# Side-chain swaps in a minibinder against a putative thioesterase

The target was a putative tol-pal system-associated acyl-CoA thioesterase from Acetobacteraceae.

Target sequence: MSWPHRWPLRVYFEDTDAGGIAYHASYLRWAERGRTESLRAINLPHQVMIERHNSMLVVRRIEVEYVAPARLDDSLLVETAVRRFGGASVELAQDVRDEAGGVKARLRVGLVCVRAGDMRPVPVPGPWREAFRLAQAAGG

Starting binder: QRMKLTIYFFYPFFDDDDLDDDEIEALAAARNNDDVDPKNDLDDAIDLAMKNKGVVAAPLEKDDPDPLVVVVAEPDPDADQ

Here is the predicted structure of the unmutated complex.
Amino acid sequence: MSWPHRWPLRVYFEDTDAGGIAYHASYLRWAERGRTESLRAINLPHQVMIERHNSMLVVRRIEVEYVAPARLDDSLLVETAVRRFGGASVELAQDVRDEAGGVKARLRVGLVCVRAGDMRPVPVPGPWREAFRLAQAAGG
Amino acid sequence: QRMKLTIYFFYPFFDDDDLDDDEIEALAAARNNDDVDPKNDLDDAIDLAMKNKGVVAAPLEKDDPDPLVVVVAEPDPDADQ
């Protein structure tokens, strides 16, 4: 697996309004799936963090630039890259693109690692921290 | 017109000292804005903020603890560079 991670998707009716244009919120759901799949691809899925480390990543902030509309039946890619991380925090950059490389949306996603039971910030566990370090070094 | 959306998730156990100026401004705008509707889910809050180019707050009751979610929609000033 290489970074940035790329996750392919198809735009379905459930993603779109009556005119076949993707809802603004659909991009957030596609981005979440892209983040999830990027971690699954390196055997660090969300459930392992919860079960083995009593920790989870929660969203603190999302910024979205809507560049061009996605439409019913479009084939898209969600690209996920690591911009920076701290003790408990991770910032991701995600692009939603069509197959020709045209940008539909650009996202920045700020995540915080929290203890699963009480949601208080805790350090990112070692395996995820090392994965983020390697991802950032690849430069996207 | 290209639009920018920013969504802030304010968790009750994060210290106010950890908020940046943009987060403080967004939280203040949400508390003073008559567009705040505690019944909005996130999708409705996004749609309303985008329609009005404004600030909408929504509680996410599904999460424990529930964050206050503030959605800010504005024209993207950088798109015209």

All structures and outcomes below were predicted by computer, and none was confirmed by experiment.

## 1. Y8R, D20S and M50Q

With Y8R, D20S and M50Q, the binder ranked far worse than the starting design and had no reliable pose. Binder Y8, in the first strand, had packed against target R61, and loop residue D20 had formed a salt bridge with it. M50, in the second helix, had rested on target H24 and Y66. Replacing an acid and adding an arginine near R61 may have been unfavorable, but no swap was tested separately.

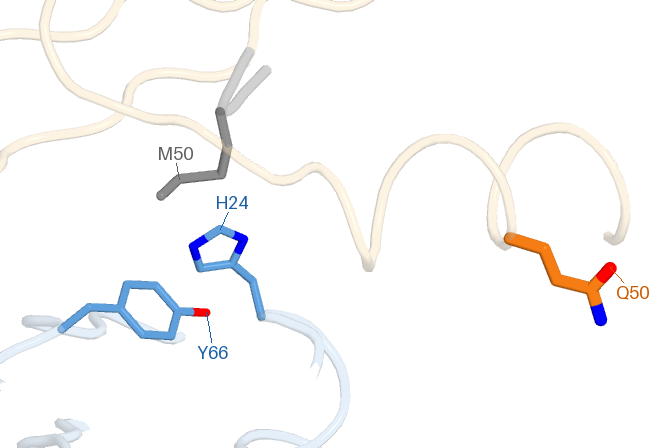
M50Q on the earlier pose, with the old side chain in gray, the new one in orange, and target H24 and Y66 in blue. Each close-up shows one of several predicted models, with close polar atoms joined by dashes; a bond that most other predictions lack is treated as absent in the text.

## 2. K62Y

The K62Y design scored level with the starting binder and was not kept. Neither lysine nor tyrosine at this loop position held a steady contact with the target, which probably explains the tolerance.

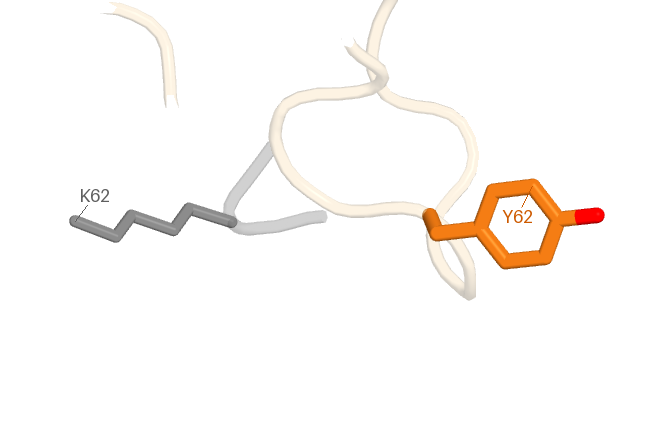
K62Y, with no target residue near enough to be drawn.

## 3. T6M

T6M had a strongly negative predicted effect, leaving the binder's placement uncertain. T6, in the first strand, had only grazed target R61, I62 and E63, so lost contacts explain little. Threonine branches at its beta carbon and favors extended backbones, and it may have helped hold the strand in shape.

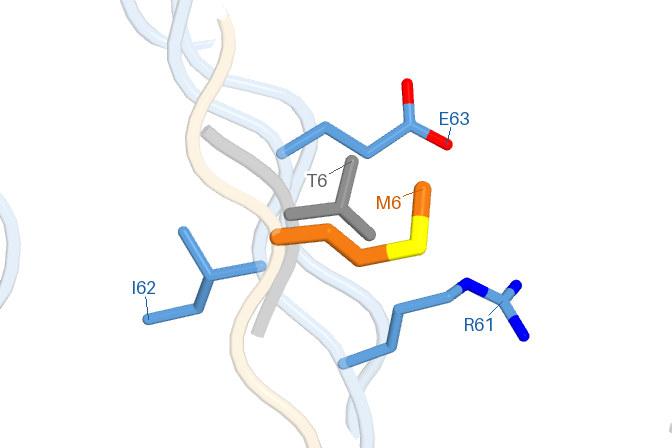
T6M beside target R61, I62 and E63.

## 4. F14D, D35L and P65V

Together, the loop swaps F14D, D35L and P65V left the ranking essentially unchanged and were set aside. Binder F14 had packed on target V112 and P121, whereas D14 formed a salt bridge with target R60. Meanwhile, the backbone hydrogen bond from binder D18 to R60 disappeared, so gains and losses may have cancelled. V65 touched target M119 as proline had, and position 35 still lacked a steady contact.

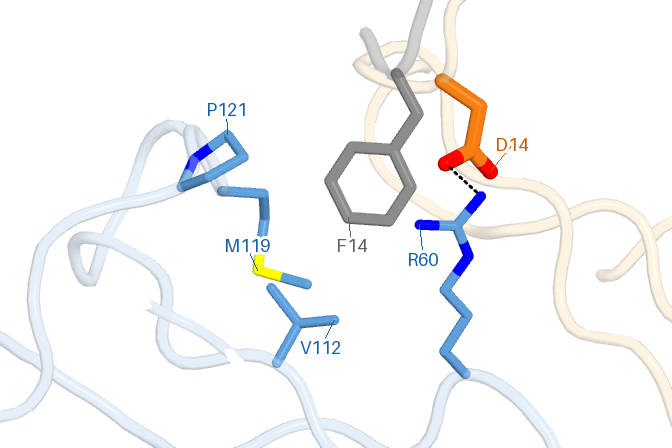
F14D with target R60, V112, M119 and P121.

## 5. I7F, Y8E and F9Y

The design carrying I7F, Y8E and F9Y scored far below the starting binder, and no dependable complex emerged. Binder I7 and F9 had made backbone hydrogen bonds with target I62 and R60, pairing the two proteins strand to strand. F9 had also packed on target V59, R60 and I62, and Y8 on R61. Larger side chains at 7 and 9 may have crowded this pairing, though the swaps cannot be separated.

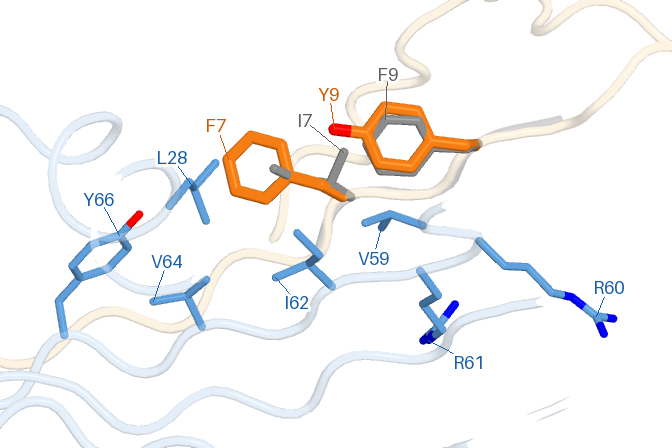
I7F and F9Y near target L28, V59, R60, R61 and I62.

## 6. F9K, Y11V and L19D

F9K, Y11V and L19D were jointly predicted to weaken binding greatly. Binder K9 kept the backbone bond and packing with target R60 but lost phenylalanine's contacts with V59 and I62. In the following loop, Y11 had packed on target V58 and hydrogen-bonded to the V59 backbone, while V11 touched only R60. D19 lost leucine's faint contact with R60.

Binder D21 gained a salt bridge to R60, but binder F13, D18 and D22 lost their links to target M119, R60 and R61, respectively. The new charge pair apparently could not make up for these losses.

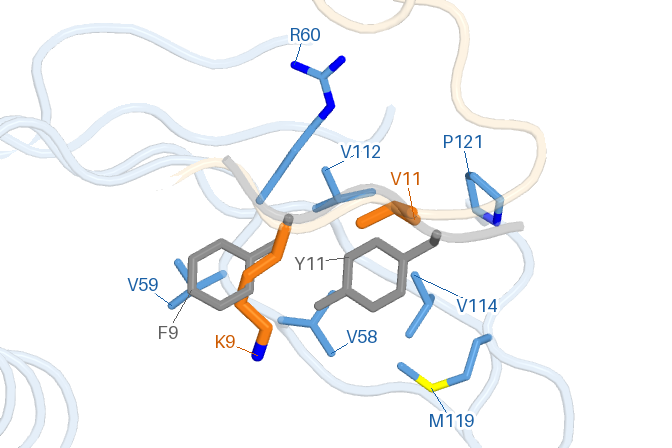
F9K and Y11V near target V58, V59 and R60.

## 7. I7N

On its own, I7N ranked far worse than the starting design, with no trustworthy pose. Binder I7 had bonded to target I62 through its backbone, which asparagine could in principle also do. The side chain therefore seemed to matter: isoleucine is hydrophobic and favors strands, whereas asparagine is polar and suits them poorly.

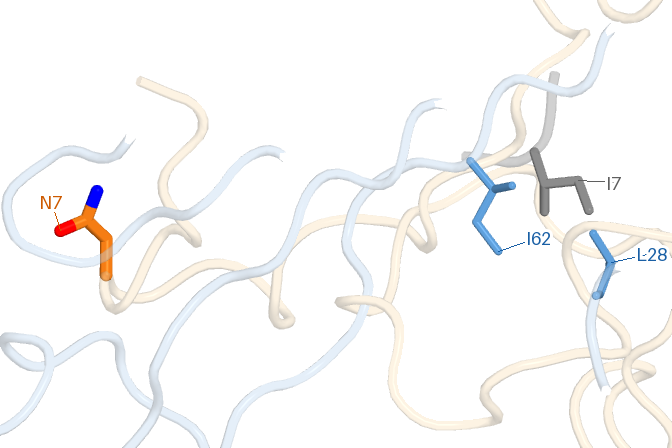
I7N on the earlier pose, with target L28 and I62.

## 8. M3Q, F9H and D76E

The predicted effect of M3Q, F9H and D76E was sharply negative, and the binder could not be placed with confidence. Binder M3 had paired its backbone with target Y66, and loop residue D76 had lain near the like-charged target E65, a mismatch glutamate would not remove. Histidine, smaller and more polar than F9, may have suited target V59 and I62 poorly, but its share of the loss is unknown.

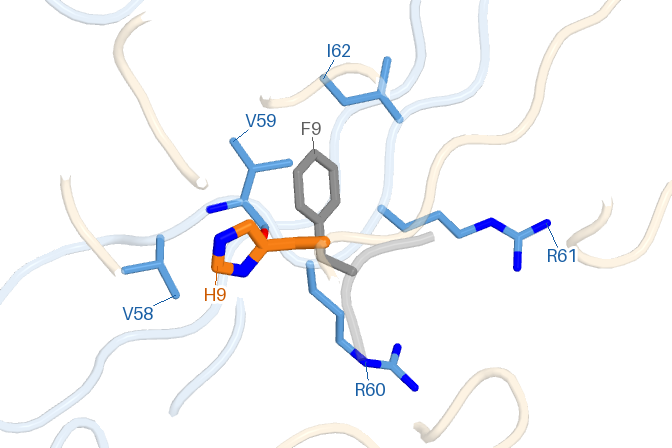
F9H beside target V58, V59, R60, R61 and I62.

## 9. F13Y

F13Y made no appreciable difference to the ranking and was not adopted. Like phenylalanine, tyrosine at this loop position packed on target M119. It also reached target D118, while binder P65 lost its contact with M119. Keeping the aromatic ring probably preserved most of the local fit.

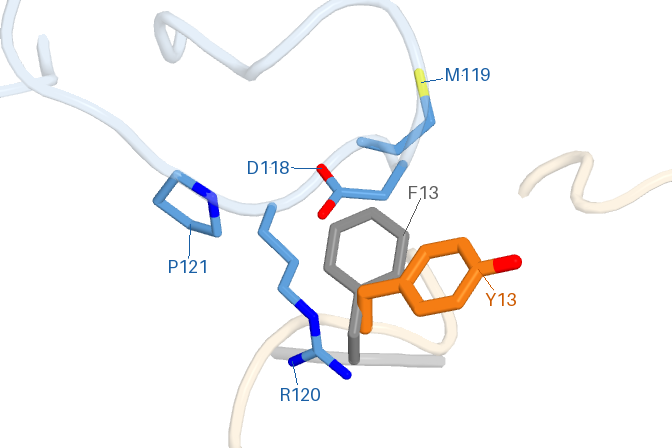
F13Y with target D118, M119, R120 and P121.

## 10. L5K, F9P and E23K

Combining L5K, F9P and E23K produced a design that scored far below the start and lacked a credible pose. Binder L5 had paired its backbone with target V64 and packed on Y66, while E23, in the first helix, had formed a salt bridge with target R60. Each swap carried a plausible cost: a charge in place of a nonpolar contact at 5, no backbone NH for strand pairing at 9, and a reversed charge at 23.

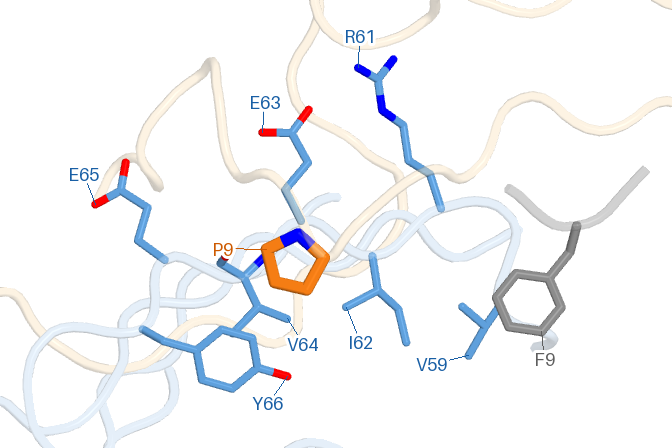
F9P on the earlier pose, with the target strand including V59, R61 and I62.

## 11. I7W, M50W and P65L

The swaps I7W, M50W and P65L ranked far worse as a set, leaving the complex unresolved. The original residues had met target I62 (binder I7), H24 and Y66 (binder M50), and M119 (binder P65). Tryptophan may have been too bulky at either 7 or 50, although no single swap could be blamed.

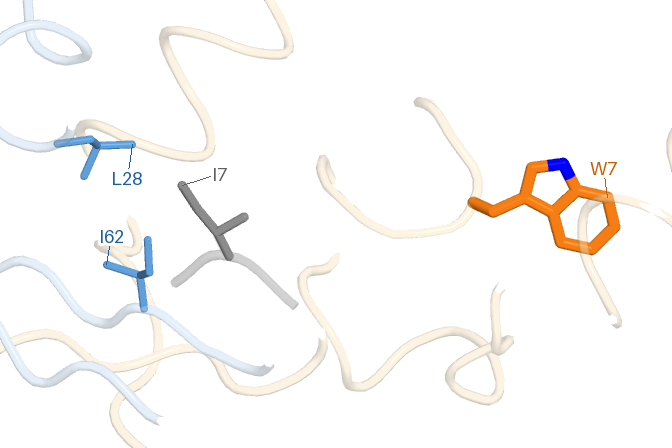
I7W on the earlier pose, beside target L28 and I62.

## 12. T6E

T6E was predicted to weaken binding severely and gave no reliable pose. Glutamate put a negative charge where threonine had brushed target R61, I62 and E63. Since uncharged methionine had fared similarly, repulsion from E63 could not be the whole explanation. Both replacements were longer and lacked beta branching, suggesting that threonine's compact shape mattered.

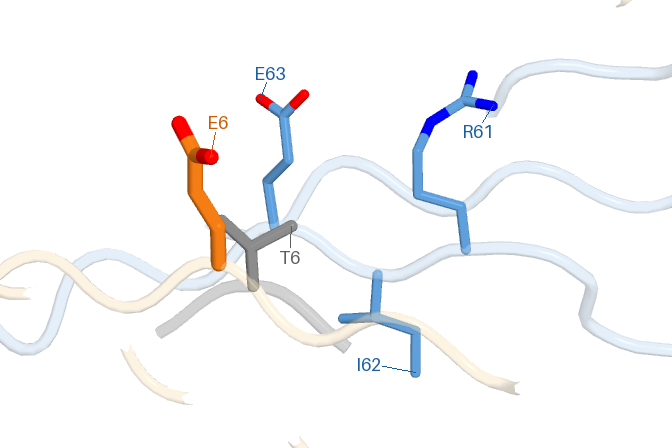
T6E with target R61, I62 and E63.

## 13. I7P

With I7P alone, the design scored far below the starting binder, and its placement was again uncertain. Proline has no amide hydrogen and restricts the backbone, so it probably disrupted pairing with target I62. Polar, aromatic and cyclic replacements for binder I7 had now all appeared in much poorer designs, consistent with a need for isoleucine's shape and strand preference.

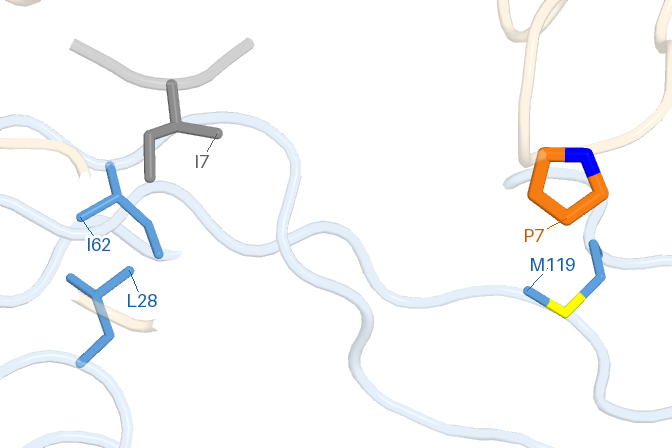
I7P on the earlier pose, with target L28, I62 and M119.

## 14. P67A

P67A ranked better than the starting binder and became the best design so far. Neither residue at this binder loop position touched the target steadily, so the effect appeared indirect. Binder T6 now packed on target R61 and binder I7 on target L28, while binder P65 left target M119. Freeing the loop from proline may have let the strand settle more closely, though the contacts do not show how.

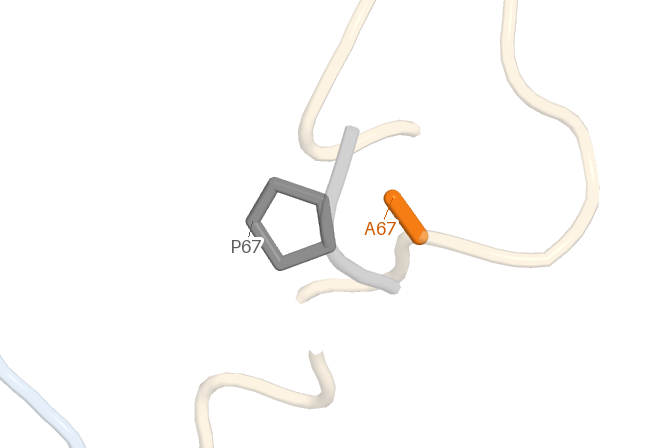
P67A, with no target residue close enough to appear.

## 15. D43E

Added to the P67A design, D43E had a neutral predicted effect and was not retained. In the binder's second helix, both acids packed on target A25 and formed a salt bridge with target R29. The flexible arginine could presumably accommodate either length.

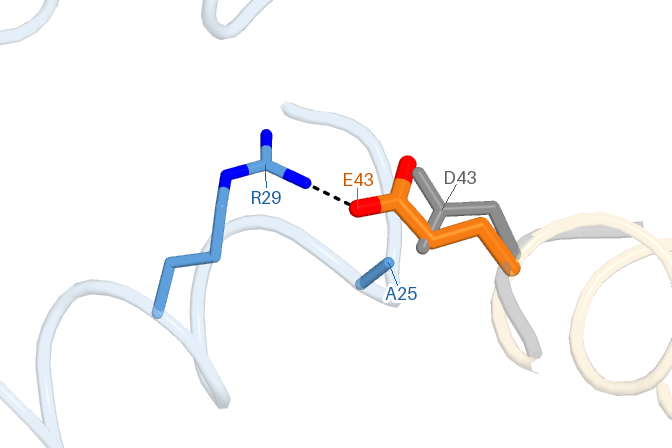
D43E beside target A25 and R29.

## 16. F14M, D20T and N32R

F14M, D20T and N32R together were predicted to strengthen binding over the P67A design, and all were carried forward into the new best design so far. In the P67A design, binder F14 had packed on target R60, V112, V114 and P121, but M14 touched only R60. Neighboring binder F13 gained contacts with V114 and P121, and binder Y11 added packing on target V59.

T20 gave up the salt bridge to target R61, and position 32, in the first helix, made no steady contact before or after. Methionine may have made room for the loop to repack, but the gain could only be credited to the set.

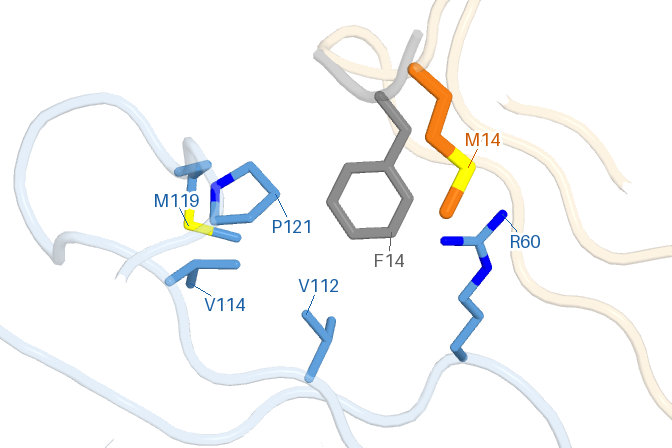
F14M with target R60, V112, V114, M119 and P121.

## 17. F10L, I46V and G54A

The design with F10L, I46V and G54A scored below the best design so far and was dropped. In the second helix, binder I46 had packed on target A25, and V46 touched both A25 and H24. Binder I7 also gained packing on target I62. Strand position 10 and loop position 54 had no steady target contact in either form. The added contacts do not explain the decline, which may have arisen within the binder's own fold.

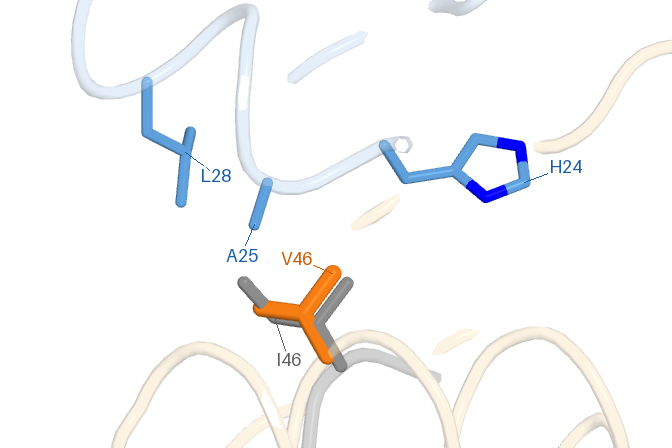
I46V near target H24, A25 and L28.

## 18. D16P

D16P ranked about even with the best design so far and was not taken up. This loop position made no steady target contact as either aspartate or proline, and it apparently tolerated the stiffer backbone.

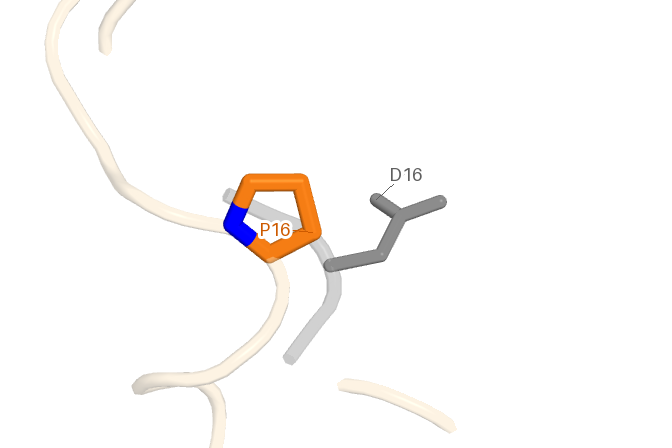
D16P, with no target residue within drawing range.

## The final design

Design 16 was the best overall, carrying F14M, D20T, N32R and P67A. It ranked better than the start, and its interface was predicted with confidence.

Final binder: QRMKLTIYFFYPFMDDDDLTDDEIEALAAARRNDDVDPKNDLDDAIDLAMKNKGVVAAPLEKDDPDALVVVVAEPDPDADQ

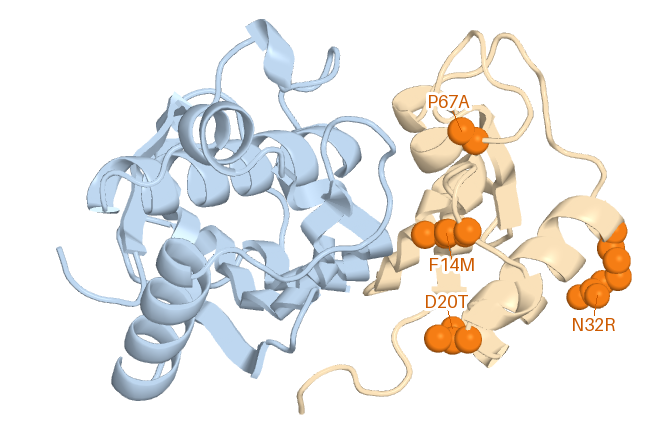
The final complex, with the target in pale blue, the binder in pale orange and the changed side chains as orange spheres.

## What this target wants from a binder

The predictions favored a binder strand paired along target R60 to Y66 through the backbones of binder M3, L5, I7 and F9. Single swaps gave the clearest support to compact, beta-branched side chains: threonine at 6 and hydrophobic isoleucine at 7, the latter against target L28. Phenylalanine at 9, covering target V59 and I62, also appeared important, although it was never changed alone.

Beside the strand, the favored design placed binder Y8 on target R61, Y11 on V58 and V59, and an aromatic ring at 13 on V114, M119 and P121. Nonpolar binder I46 covered target A25, and M50 covered H24 and Y66. Acids at binder positions 22, 23 and 43 met target R61, R60 and R29, respectively, with either acid serving at 43. The salt bridge from binder D20 proved dispensable in the final combination, and alanine was favored over proline at binder position 67.

The predictions argued against proline in the pairing strand, long side chains at 6, and polar or probably bulky ones at 7. They also cautioned against trading the aromatic packing at 9 and 11 for an extra salt bridge.